Designing a minibinder against PCC1/LAGE3

The target, EKC/KEOPS complex subunit PCC1/LAGE3 from Paragonimus westermani, offers a strand edge beside helices that mix hydrophobic and charged side chains. The chemical problem is to pair with that strand and cover the greasy surface without burying charges unpartnered. No binder here has been made or tested, and all structures and binding effects are predictions.

Target sequence: MAHSPTAYQLGVHLQFPDERSATIALRTLSVDAPPPRSSVTQTFHQDGKSLICQCVAPLSGDSKCDPSLQLGKLRIAAHAVVDLACLVLETVEAFRSSSLNGSTN

Starting binder: QSRLPELKIYFKADDDDERIRRIEREIKEDVEEIFEEAQERRRSQFRSALKELPGPEELFRKILEIFSGKGSRENRIKVLRKLISQ

Co-folded model of the target and the binder:
């Protein structure tokens, strides 16, 4: 009867090849805070090799709130999280290959 | 024990509205595509692994320097992407 959700929630679970990569991703994503004025709440934590992100887009409860707008915010958040996490993976691999050459430090 | 990165995406508290379920499925498919393209880039670019990976602190500091720089988030992501692709 009163089965209306008060928020849409999306979980992103990324298993990395090792704990180091997950730790780097956790720190990187934690620095890249959600945009100001965004109503989407993001939390991150690490469980071993896994980075776990929970995104919450609240429903204001007003009759004019379009659920598709709130889901659009989740889409943007999920895209950003996965895109950046993948960049971290690629960065770690690039440094692994280039560190033999001493290219960055 | 998995050596390959894995992605799982799920929505909590399913909504019976078919329109909502369709949007959720589209989001999942979009994000999975981003992930798969990134894995293909990784496989096609690098094969060898080094025993000596810089510690998480050094890599973290480098990434933070790029993301803490001036400019939009999109530009900083472009800089990082260019760094890893040359």

Each mutant is built on, and compared with, the working design, which is initially the starting binder. All substitutions are in the binder.

Problem: Is I63→T likely to strengthen binding?

Solution: No, it probably weakens it greatly. I63, in the binder's second helix, rests against target T28 and T91, and the mutant cannot be placed reliably. Threonine may be too small and polar for that patch.

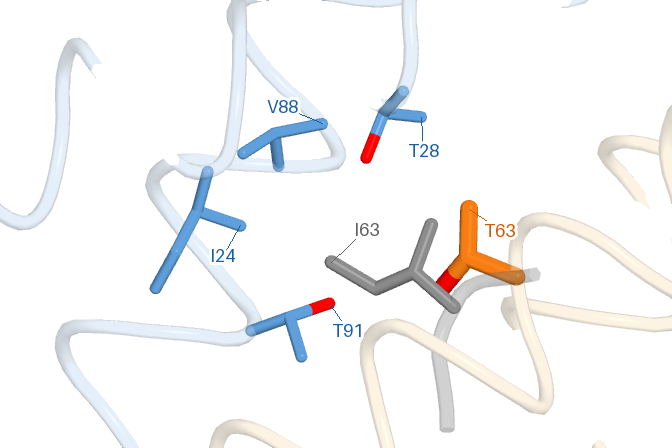
I63→T near target I24, T28, V88 and T91, with the old side chain gray, the new one orange and target residues blue. Each close-up shows one of several predicted models, with close polar atoms joined by dashes; the text counts only contacts that most of the models share.

Problem: Which way does predicted binding move with K28→L?

Solution: Upward, and this becomes the working design. K28, in the first helix, has no stable target contact, and leucine only grazes target L10. Binder I9, F11 and F35 gain contacts with target V12, L71 and V82 respectively, so the benefit may be indirect, through better seating of the hydrophobic face.

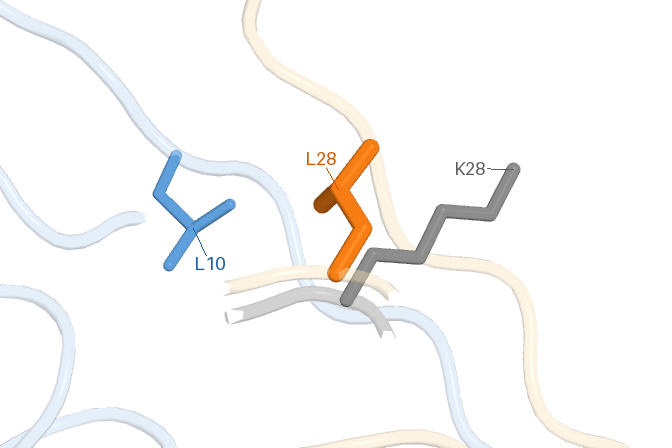
K28→L beside target L10.

Problem: What is the expected effect of A13→L with R76→W?

Solution: Expected to diminish binding sharply. Loop residue 13 goes from brushing target Y8 and Q9 to resting on Y8. In the third helix, residue 76 trades a salt bridge with target D32 for contact with T28 and V88. The pose shifts and binder D15 and I20 lose target Y8, perhaps because of the added bulk.

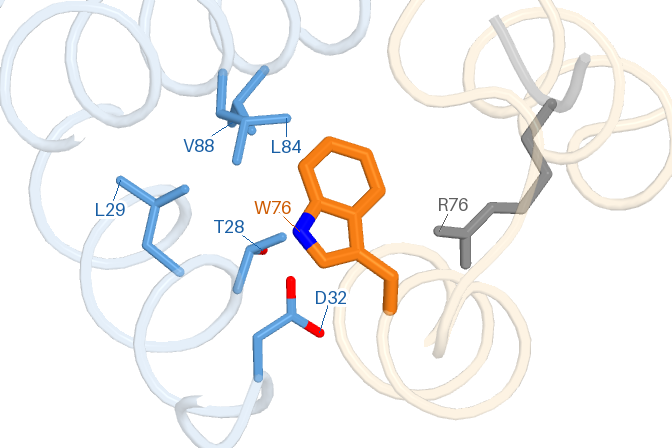
R76→W near target T28, L29, D32, L84 and V88, with the old binder laid onto the new pose.

Problem: Are I27→M and S68→A likely to strengthen binding?

Solution: No, they probably weaken it greatly, and no dependable pose emerges. I27, in the first helix, lies against target L71 and R75, while S68, in the second, skims target V31. Flexible methionine may fit less well than branched isoleucine, but neither substitution is tried alone.

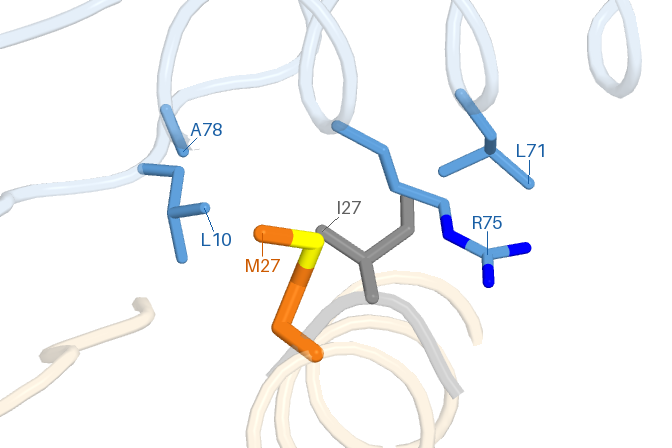
I27→M near target L10, L71, R75 and A78.

Problem: Which way does predicted binding move with Y10→F and I20→N?

Solution: Far downward, leaving the pose uncertain. Strand residue Y10 pairs with the backbone of target G11 and hydrogen-bonds to H13, and phenylalanine lacks its hydroxyl. I20, in the first helix, nestles among target Y8, P67 and L71, a hydrophobic site that plausibly suits asparagine poorly.

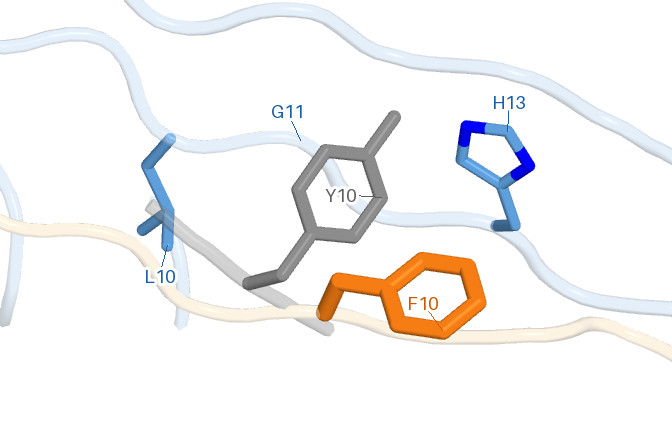
Y10→F near target L10, G11 and H13, with the mutant laid onto the earlier pose.

Problem: What is the expected effect of R42→F with R73→G?

Solution: Expected to enhance binding, and both are kept. In the first helix, R42 lies along target L89, E90 and E93, forming a salt bridge with E93. In a shifted pose, F42 covers target C86, L87 and E90, a largely nonpolar patch that may favor a ring. Loop residue 73 loses a faint contact with target A80, while binder R41 and R43 gain salt bridges to target D83 and E90. The credit cannot be divided.

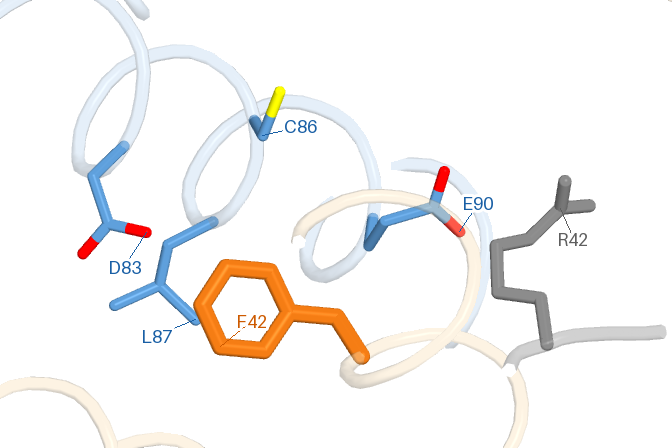
R42→F near target D83, C86, L87 and E90, with the old binder laid onto the new pose.

Problem: Are K8→F, I27→E, F35→H and R41→K likely to strengthen binding?

Solution: No, they probably weaken it greatly, with no trustworthy pose. Beforehand, K8 pairs through its backbone with target H13, and R41 bridges to target D83. I27 meets target L71 and R75, and F35 covers target L14, V82 and C86. Making both hydrophobic residues polar is a plausible cause.

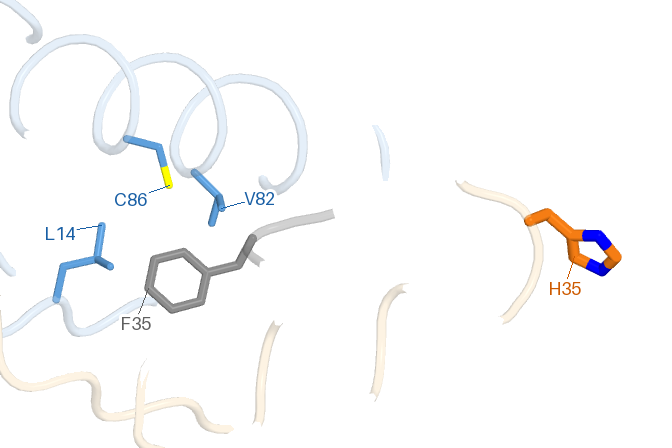
F35→H near target L14, V82 and C86, with the mutant laid onto the earlier pose.

Problem: Which way does predicted binding move with K8→R?

Solution: It stays about flat, and the working design stands. Both residues pair with target H13 through the backbone, which needs no particular side chain.

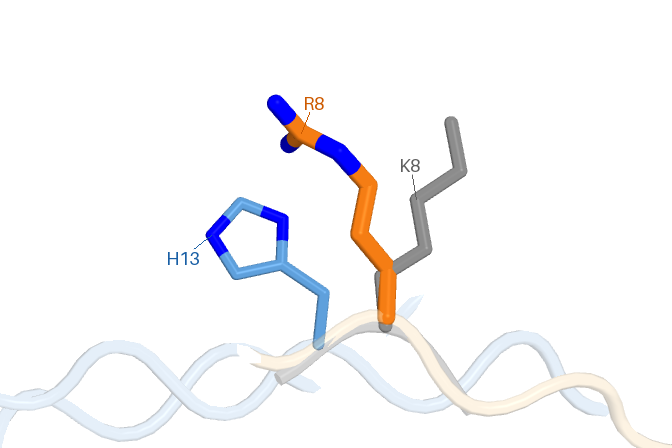
K8→R beside target H13.

Problem: What is the expected effect of L4→S with I84→V?

Solution: Expected to enhance binding, and both carry forward. Loop residue 4 has no lasting target contact either way. In the third helix, V84 keeps isoleucine's contacts with target T91, V92 and F95, adding I24 and a backbone hydrogen bond to R20. The smaller side chain may let the helix settle closer, though serine could also contribute.

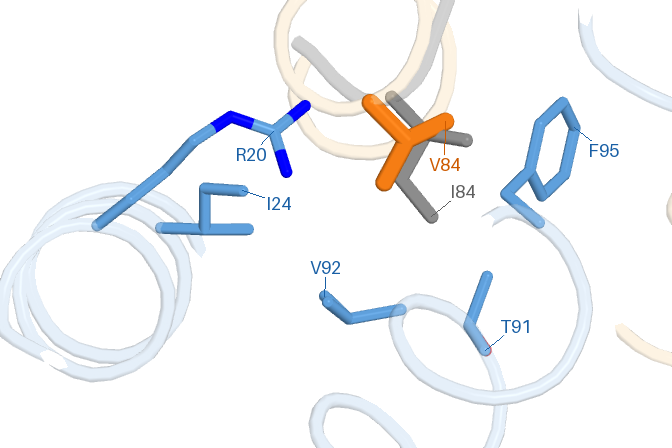
I84→V among target R20, I24, T91, V92 and F95.

Problem: Are P5→V and I34→H likely to strengthen binding?

Solution: Yes, likely, and both join the working design. Just before the binder's strand, P5 touches target L89, whereas valine also reaches L14 and F16. In the first helix, H34 keeps isoleucine's contact with target H79 and adds a hydrogen bond to D83, suggesting that this spot welcomes a polar partner. Either gain may offset the packing lost at binder V31, F35 and A38.

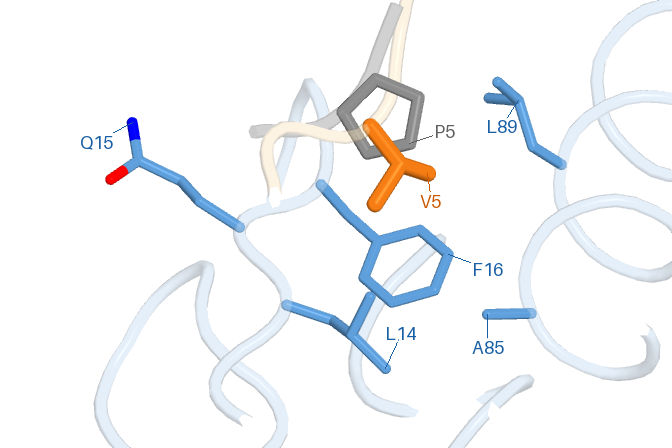
P5→V near target L14, Q15, F16, A85 and L89.

Problem: Which way does predicted binding move with K8→T, F11→T, I27→D and P56→I?

Solution: Far downward. T8 keeps the backbone pairing with target H13, but strand residue 11 loses target L71 and only brushes Q9 and L10. D27 also loses target L71, while gaining a salt bridge to R75. Residue 56, in the second helix, keeps target F95 but loses L100. Uncovering L71 may cost more than the salt bridge repays.

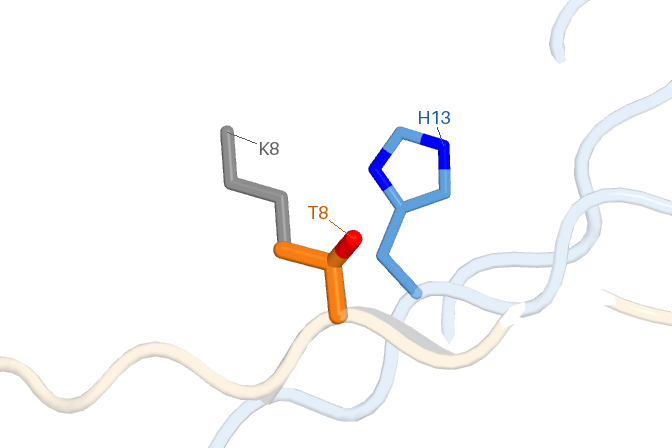
K8→T beside target H13.

Problem: What is the expected effect of I9→V?

Solution: Expected to have little effect, and it is not kept. The shorter strand residue loses target V12 but still meets L10, which appears sufficient.

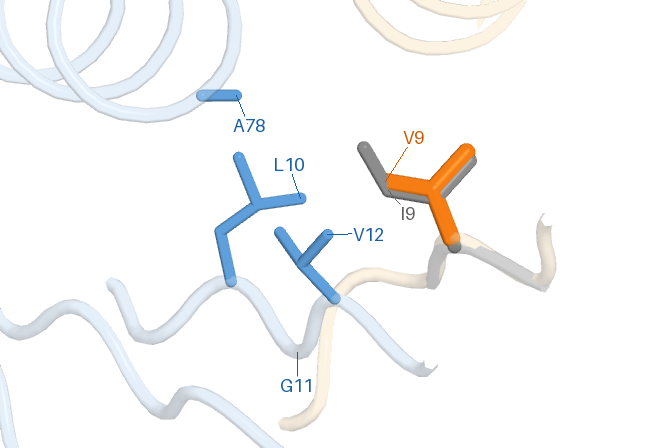
I9→V near target L10, G11, V12 and A78.

Problem: Is Y10→E likely to strengthen binding?

Solution: No, it is probably neutral, so tyrosine stays. Glutamate loses the side-chain contacts with target G11 and H13 but preserves backbone pairing with G11. The ring and hydroxyl seem dispensable, which casts suspicion on I20→N in the earlier double mutant.

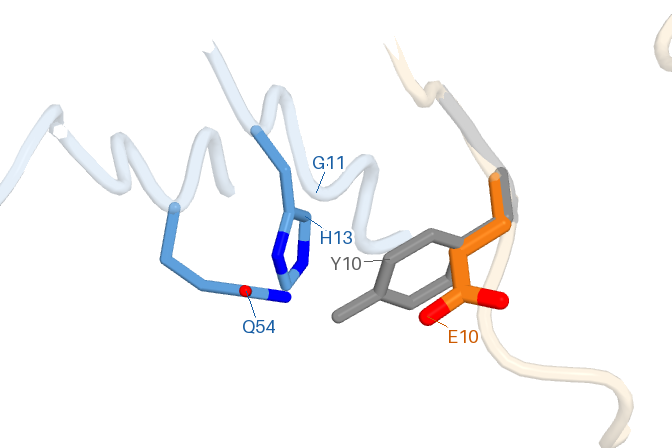
Y10→E near target G11, H13 and Q54.

Problem: Which way does predicted binding move with V5→A, K8→R, L53→G and L59→I?

Solution: Upward, and all are adopted. A5 gives up target L14 and F16 and only skims Q15 and L89. R8 adds packing and another hydrogen bond with target H13, although this substitution alone was neutral earlier. Loop residue 53 remains without stable target contact, and residue 59, in the second helix, loses its faint ones. Binder S2 and R3 gain hydrogen bonds to target E90 and E93, so a repositioned N-terminus may help, but no single cause is established.

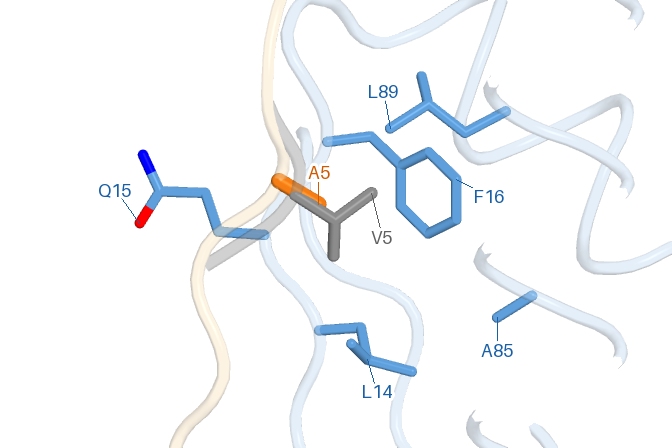
V5→A near target L14, Q15, F16, A85 and L89.

Problem: What is the expected effect of E24→K with F35→I?

Solution: Expected to diminish binding sharply. Both sit in the first helix. Residue 24 keeps target L71 and adds Y8, but residue 35 loses target L14 and C86, retaining only V82. Binder S2 and R3 also lose contacts. Isoleucine may be too short to replace the ring, though the charge reversal could matter too.

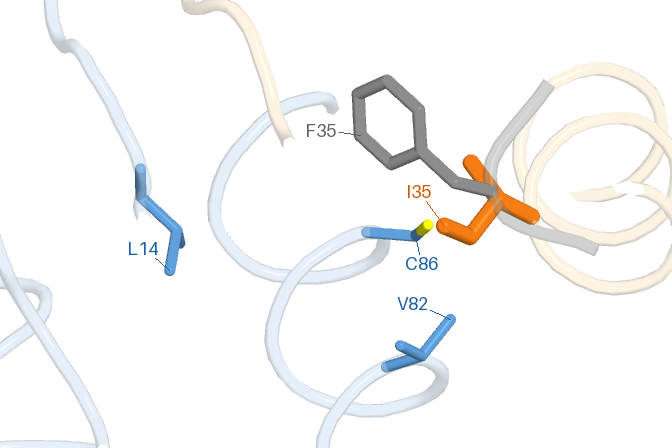
F35→I near target L14, V82 and C86.

Problem: Is I63→F likely to strengthen binding?

Solution: No, it is probably neutral and is left out. In the current pose, either residue rests against target L87. Together with the threonine result from the original pose, this suggests that hydrophobicity matters more here than exact shape.

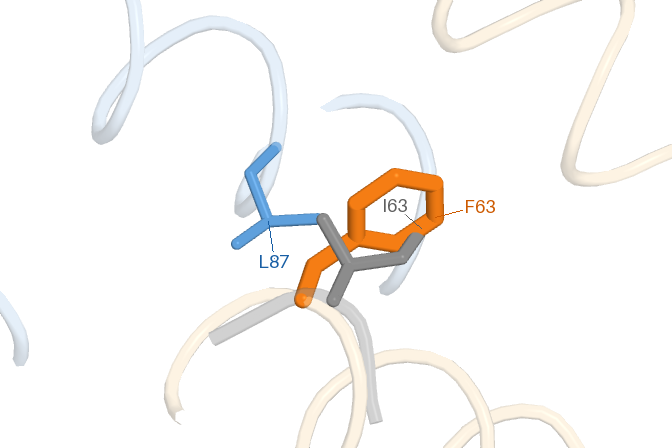
I63→F beside target L87.

The best design overall is the working design that gained V5→A, K8→R, L53→G and L59→I. It also carries L4→S, K28→L, I34→H, R42→F, R73→G and I84→V, and is predicted to bind far better than the starting binder, with a confidently modelled interface.

Final binder: QSRSAELRIYFKADDDDERIRRIEREILEDVEEHFEEAQERFRSQFRSALKEGPGPEEIFRKILEIFSGKGSGENRIKVLRKLVSQ

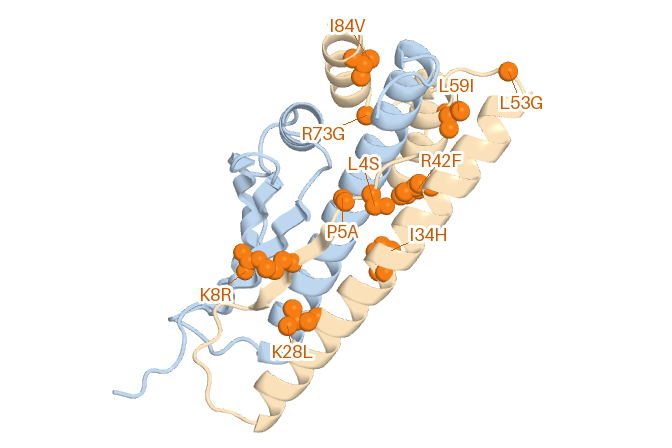
The final complex, with the target pale blue, the binder pale orange and side chains that differ from the start as orange spheres.

The predictions favor a binder strand whose residues 6, 8, 10 and 12 pair with target Q15, H13, G11 and Q9, with some side-chain freedom at 8 and 10. They favor hydrophobic residues at binder 11, 20 and 27 around target L71, and an aromatic ring at 35 over target L14, V82 and C86. Binder F42, F46, F60 and a sizable nonpolar residue at 63 cover target L87. Polar partners suit the acidic rim, with binder H34 at target D83, R43 at E90 and R3 at D18 and E93.

The predictions argue against polar residues at binder 11, 20, 27, 35 and 63, a smaller side chain at 35, and added bulk at 13 and 76. Apart from position 63, these cautions rest on combined substitutions and remain inferences.